Tuning a minibinder against a DUF4426 domain-containing protein

The target was a DUF4426 domain-containing protein from Betaproteobacteria, and the site combined a loop of small residues with nearby strands and a short stretch of helix.

Target sequence: MPRLISRSLALLALFALATSAPAAGNLAPQTSSQSSVTVKVTPQSLAGAEWAFELVFDTHTQDLKDEPLNSAVLVVDGGAPSAATDWKGDAPGGHHRKGVLRFKAPPGSAANVELRLKRPAESAPRVFRWQLR

Starting binder, 73 residues: QLQFTEEELRELIGEEYPEFLKLFIERFRERLGREPSKEERVQGAEYYYIMRNFFDSMEEVIEAFLDWYEARQ

Backbone model:
């Protein structure tokens, strides 16, 4: 195997893992494991005026300093990105963090829901997707 | 559709707002061949505020907005 593959394959595998995650059923949890940090996102409510997502961060090696309120966006059916309206969770720091991120529900019915999360020191956002119809 | 008013965006973006607006108008004009409306300037400002942490520079955010916006025209 060429020596370039050891770095390029890790980068390509990272992108492939981020892009090859299967479309989940309705509200199934979505998990992203890269850079020694696992993030699991579980929609708690995608009905009514406010949508809620549980976020769980786990790592063996990093100090988790994320500020999800200011680093996550919601995109529905290719529309304009939306900012989160609330985050209630564990304080920054440590190796395990859990909380609930909320967004104002977009108008109309939704088919494709996408949550994008920009983690500190990660060059590409993590993308979590649900197909509701 | 908009989460923020123009007044709110001026405050949230803060000291960068005049630089953002100048660059946004210049890039919009260059790519779309016309001046942005007041509503289009507010849409661009909101996109910038929401998305600025996902890019390395103000220019990259503006170009990403224009890519998204042109696809909708």
């Amino acid at each position: 195997m060429p020596r370039l593959i050891s770095r390029s394959l890790a980068l390509l595998a990272l992108f492939a893992l981020a892009t090859s995650a299967p479309a989940a059923g309705n509200l199934a949890p979505q998990t992203s494991s890269q850079s020694s940090v696992t993030v699991k996102v579980t929609p708690q409510s995608l009905a009514g005026a406010e949508w809620a997502f549980e976020l769980v961060f786990d790592t063996h090696t990093q100090d988790l300093k994320d500020e999800p309120l200011n680093s996550a966006v919601l995109v529905v059916d290719g529309g304009a990105p939306s900012a989160a309206t609330d985050w209630k969770g564990d304080a920054p720091g440590g190796h395990h963090r859990k909380g609930v991120l909320r967004f104002k529900a977009p108008p109309g019915s939704a088919a494709n829901v996408e949550l994008r999360l920009k983690r500190p020191a990660e060059s590409a956002p993590r993308v979590f997707r649900w197909q509701l119809r | 559709q908009l989460q923020f008013t123009e007044e709110e965006l001026r405050e949230l973006i803060g000291e960068e707002y005049p630089e953002f607006l100048k660059l946004f108008i210049e890039r919009f004009r260059e790519r779309l061949g016309r001046e942005p409306s007041k509503e289009e300037r507010v849409q661009g400002a909101e996109y910038y505020y929401i998305m600025r942490n996902f890019f390395d520079s103000m220019e990259e955010v503006i170009e990403a907005f224009l890519d998204w916006y042109e696809a909708r025209q």

All structures here were predicted, and every verdict on binding was computed from them rather than measured.

At the start, binder helix 3 laid Y47, I50 and M51 over the target's P81, with the latter two also reaching V73. Binder N53 hydrogen-bonded to the backbone of target N70, and binder F54 sat among target S71, A72, V73, R116, K118 and P125. From helix 4, W68 and R72 both hydrogen-bonded to the target's G78 backbone, while Q3, in the binder's N-terminal loop, bonded to that of A83. Each step was compared with the baseline, meaning the best design so far.

Step 1 combined Q1A, M51P and F54I, and predicted binding was severely compromised. Binder Q1 had no lasting contact, but M51 had covered target V73 and P81, and F54 had filled the neighbouring patch. The variant could not be placed reliably. Proline may have disrupted helix 3, though the changes were not tested apart.

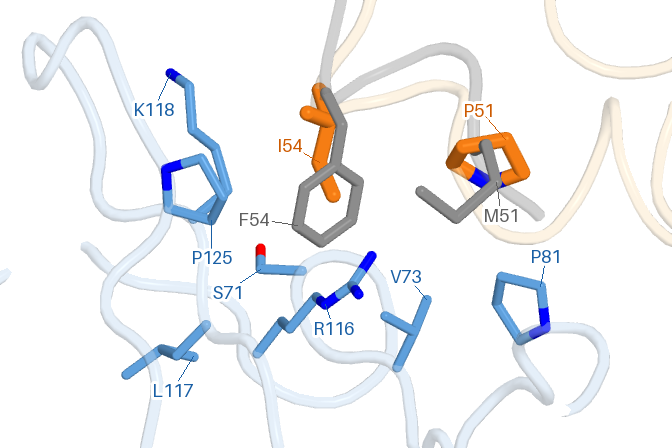
F54I and M51P near target V73, P81, R116 and K118, with old side chains gray, new ones orange and target residues blue. Each close-up shows one of several predicted models, with close polar atoms joined by dashes; the description keeps to bonds found in a majority of the models.

Owing to R72E in step 2, the modelled complex weakened. Arginine had donated a hydrogen bond to the backbone of target G78, which glutamate merely grazed. That fits the chemistry, since a carboxylate has no hydrogen to offer a backbone carbonyl.

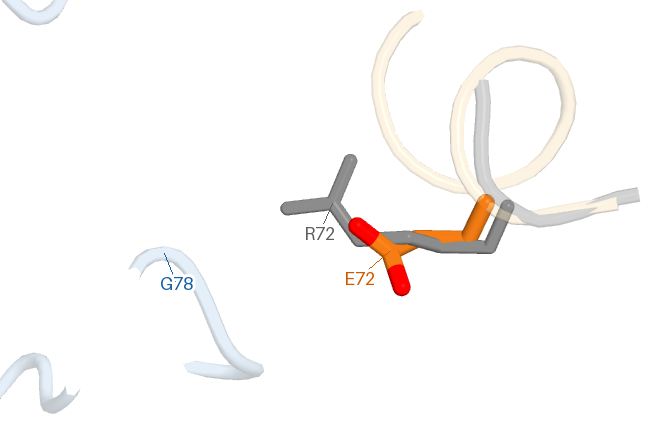
R72E beside target G78, with the old binder laid onto the new pose.

In step 3, I50F was predicted to weaken binding greatly. Isoleucine had nestled against target V73, P81, S82 and A83, whereas phenylalanine gave no trustworthy arrangement. The ring was probably too bulky for that space.

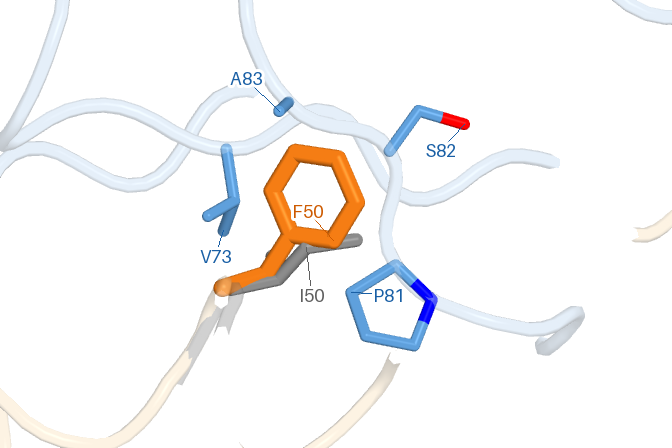
I50F laid onto the earlier pose, with target V73, P81, S82 and A83.

For E35D in step 4, the model returned improved binding. This binder loop position made no steady contact with either acid in place, so the contacts did not explain why the shorter one helped. E35D joined the baseline.

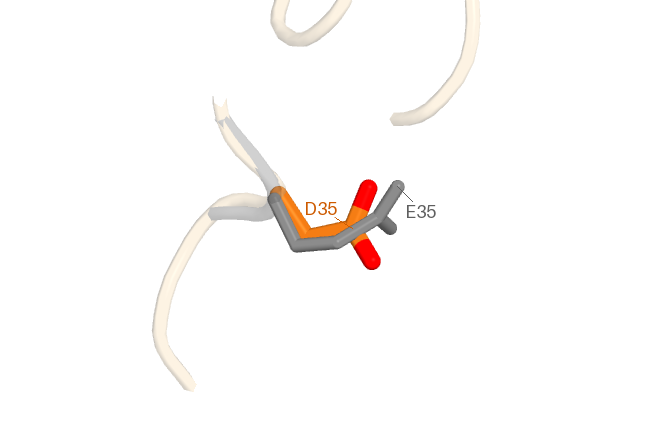
E35D, with the old binder laid onto the new pose and no target residue close enough to draw.

Step 5 tried I50L, F55Y and R72K, which the prediction suggested would compromise binding. Leucine kept target P81, S82 and A83 but lost V73, and lysine dropped the bond to target G78. Binder loop position 55 had no regular partner before or after. Either loss could have mattered: leucine branches differently from isoleucine, and lysine lacks arginine's reach and broad donor group.

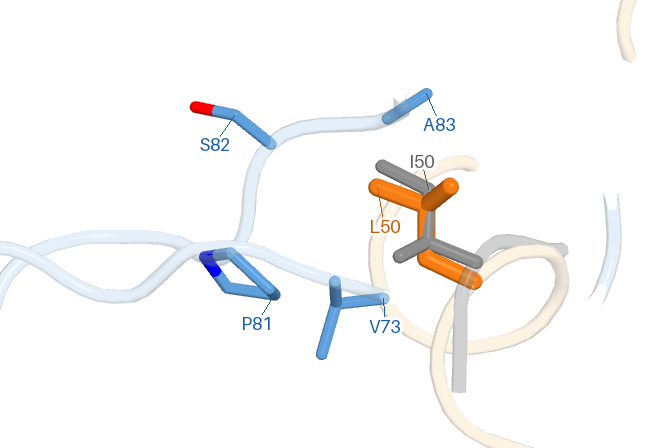
I50L with target V73, P81, S82 and A83.

With N53G in step 6, the computed complex weakened sharply. In this baseline the asparagine only brushed target N70 and K118, and glycine retained just a faint touch on K118. So small a contact loss hardly explained the drop; glycine's flexibility may have loosened helix 3 right beside F54.

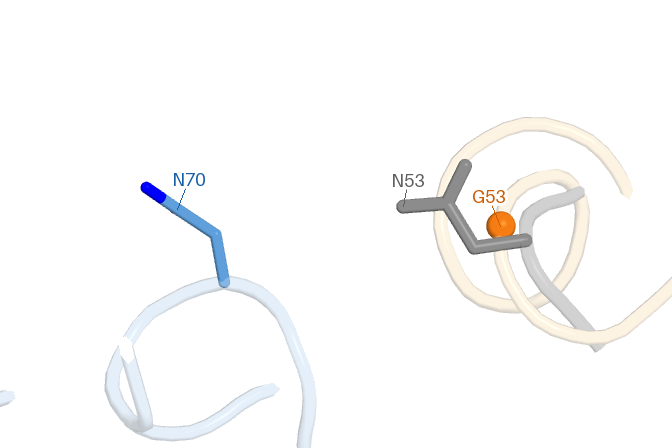
N53G beside target N70.

In step 7, F4N, N53H and F55L together were predicted to weaken binding greatly. Binder F4, in the N-terminal loop, had rested on target A83, N53 had made its light contacts, and F55 had none that persisted. The variant had no dependable placement, and blame could not be assigned to one change.

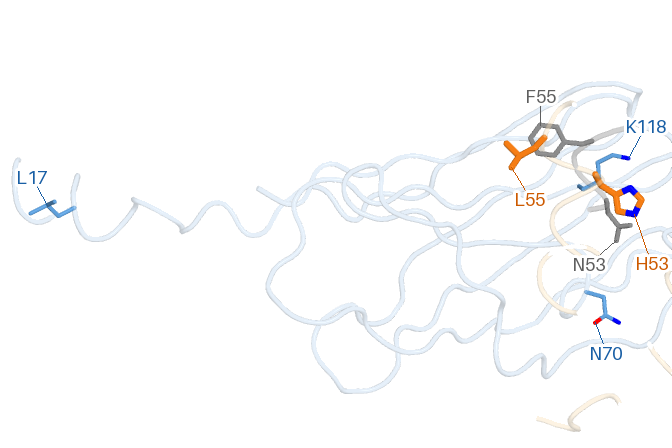
N53H and F55L with target L17, N70 and K118.

The model's verdict on step 8, F4N with F54L and Q73S, was badly impaired binding. Two binder rings went at once, F4 from target A83 and F54 from target V73, R116, K118 and P125, while the terminal Q73 had no stable contact to lose. No convincing complex emerged, plausibly because too much nonpolar surface was removed.

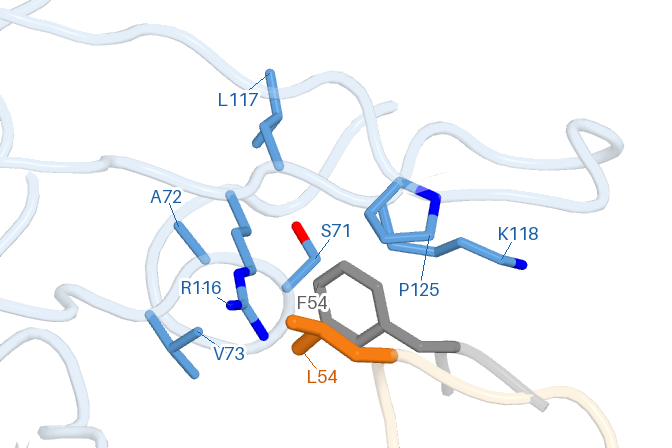
F54L among target S71, V73, R116, K118 and P125.

Step 9 was I50Y, and modelled binding was heavily compromised. As with phenylalanine, isoleucine's fit against target V73 and P81 through A83 gave way to an uncertain placement. A second aromatic failure supported the idea that room was limited here.

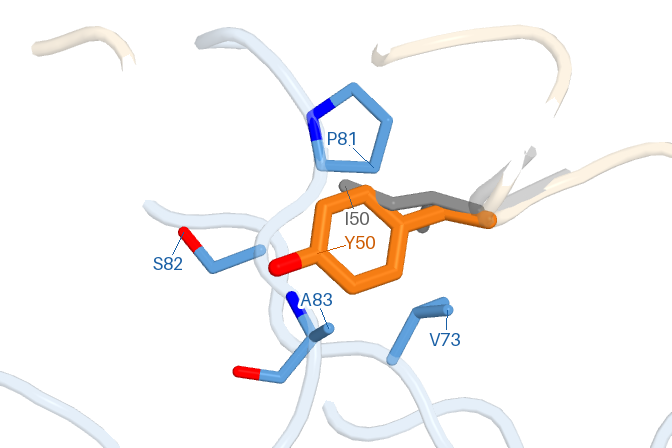
I50Y laid onto the earlier pose, with target V73, P81, S82 and A83.

Owing to F54L, R72K and Q73R in step 10, the predicted complex weakened. Leucine still met target V73, R116, K118 and P125, but lysine again lost the G78 bond, and binder position 73 stayed unengaged. The binder also shifted, taking its Q3 and F4 off target A83. Leucine could evidently reach the patch, although its own cost was not isolated.

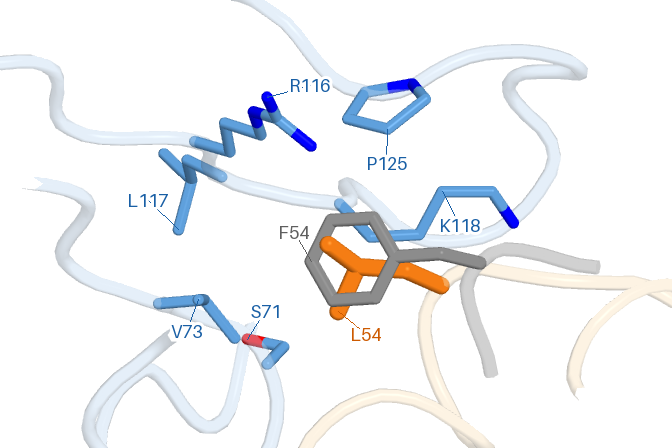
F54L with target V73, R116, L117, K118 and P125.

In step 11, Y47V was predicted to weaken binding. Valine kept target P81 and added F15, while binder F55 and W68 picked up target L14 and F15, respectively. The added contacts did not make a better design. A broad ring likely suited the face of proline better than a small branched side chain did.

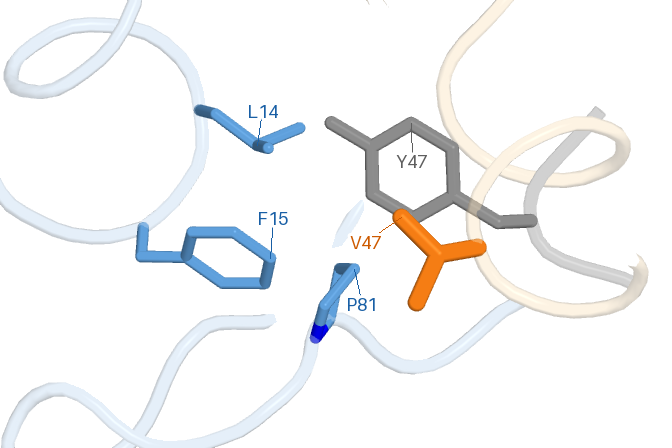
Y47V with target L14, F15 and P81.

For E16D, Y47W and E60P in step 12's successor baseline to be understood, the order matters, and step 12 itself was F54H alone, for which the model returned severely impaired binding. Phenylalanine had lain against target V73, R116, K118 and P125, and with histidine the binder found no reliable position. The smaller, more polar ring was presumably a poor match for valine, proline and the carbon stems of arginine and lysine.

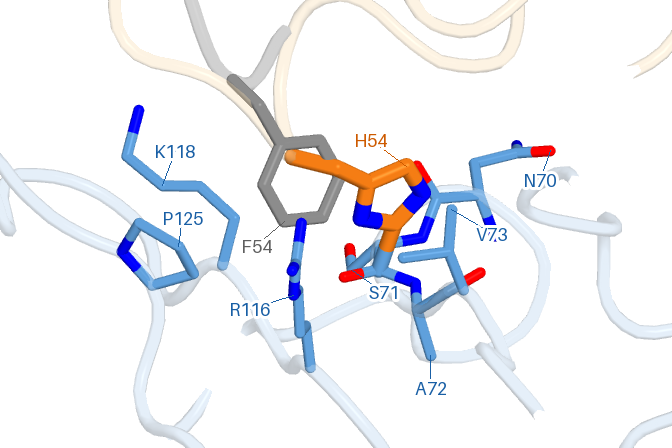
F54H among target N70, V73, R116, K118 and P125.

Step 13 brought E16D, Y47W and E60P, which the prediction suggested would improve binding. Tryptophan took over tyrosine's contact with target P81, the pose shifted, and binder F4 left target A83. Positions 16 in helix 2 and 60 in helix 4 had no steady contact before or after. A larger ring on proline was a plausible contributor, but the credit belonged to the trio, and all three entered the baseline.

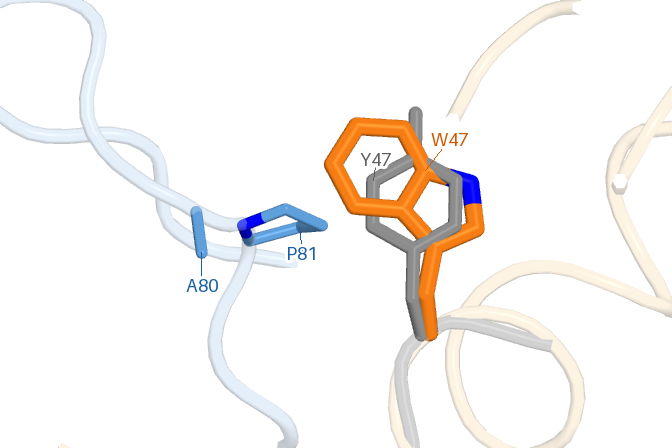
Y47W with target A80 and P81.

With A64D in step 14, the modelled complex strengthened. Neither residue at this helix 4 position held a target contact, but binder W47 now reached target A80 as well as P81. The effect was therefore probably indirect, perhaps a small adjustment between the binder's helices. A64D was carried forward.

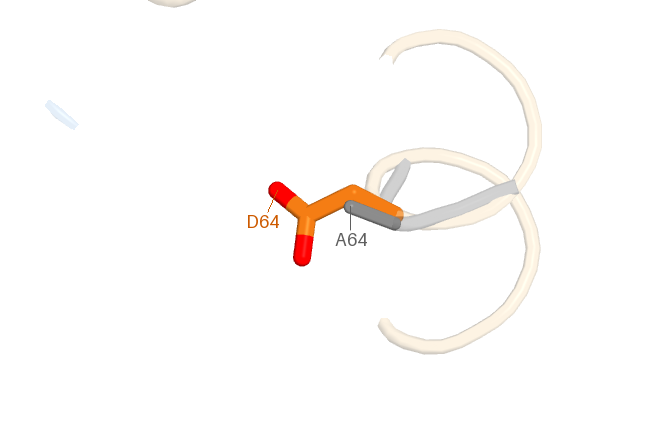
A64D, with no target residue close enough to draw.

In step 15, F4E, F54E and R72Y were predicted to weaken binding greatly. Binder E4 gave up target A83. E54 kept target V73 and P125 and bonded to the K118 backbone, but lost S71, A72 and R116. Y72 leaned on target D77 and G78 without arginine's hydrogen bond. The binder moved, bringing W47 onto target V75 and F55 onto target A124 and P125, while Q3 lost its hold on target S82 and A83. The new contacts apparently could not repay the lost rings and backbone bonds.

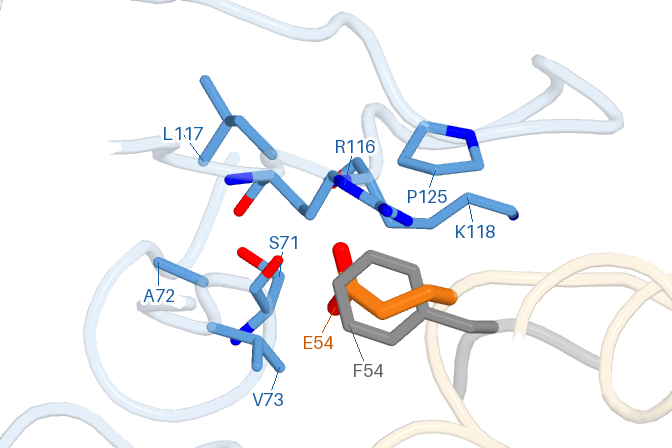
F54E among target S71, V73, R116, K118 and P125.

The model's output for W68N in step 16 was strongly impaired binding. Asparagine preserved the hydrogen bond to target G78 but not tryptophan's cover of G79 and A80. The pose slid, so that binder F55 met target A124 and P125, binder D56 met target S123, and Q3 again came away from target S82 and A83. The bond alone seemed insufficient without the large ring lying along the loop.

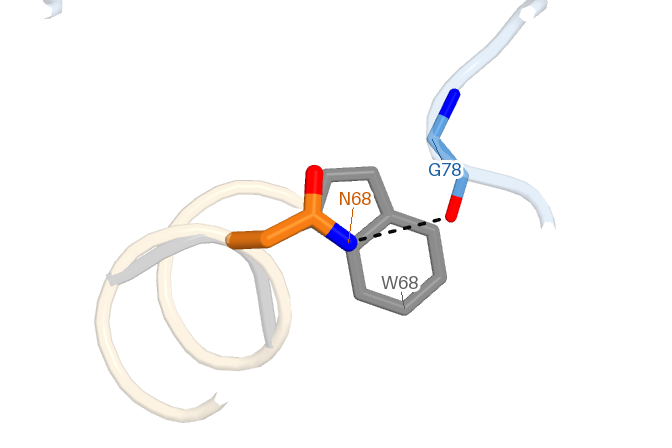
W68N beside target G78, with the old binder laid onto the new pose.

The best design was the baseline from step 14, carrying E16D, E35D, Y47W, E60P and A64D. Its predicted binding was far better than the start's, and its interface was modelled with confidence.

Final sequence: QLQFTEEELRELIGEDYPEFLKLFIERFRERLGRDPSKEERVQGAEWYYIMRNFFDSMEPVIEDFLDWYEARQ

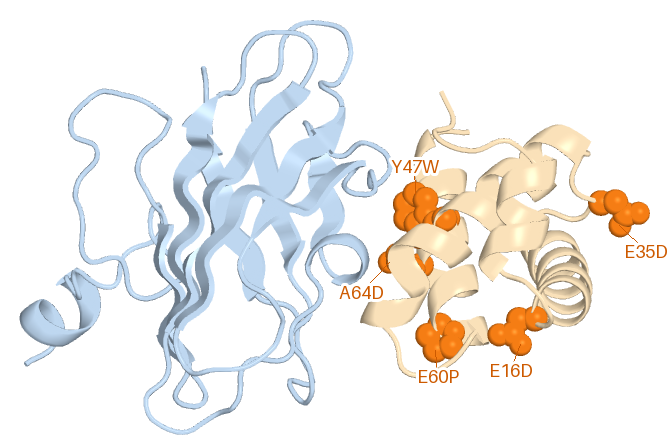
The whole final complex, target pale blue and binder pale orange, with side chains that differ from the start as orange spheres.

Overall, the predictions favored a nonpolar face on binder helix 3: a large aromatic at 47 over target A80 and P81, isoleucine at 50 between target V73 and the loop, and phenylalanine at 54 against target V73, R116, K118 and P125. Binder M51 and N53 completed that face, though methionine was never varied alone. Around it, they favored side chains that gripped the target's backbone, with W68 and R72 at target G78, and Q3 at target A83 with F4 alongside. The accepted changes at binder positions 16, 35, 60 and 64 made no steady target contact. The predictions argued against aromatics at 50, polar residues at 54, small replacements at 47 or 68, proline or glycine in this stretch of helix 3, and any change at 72 that surrendered the backbone bond.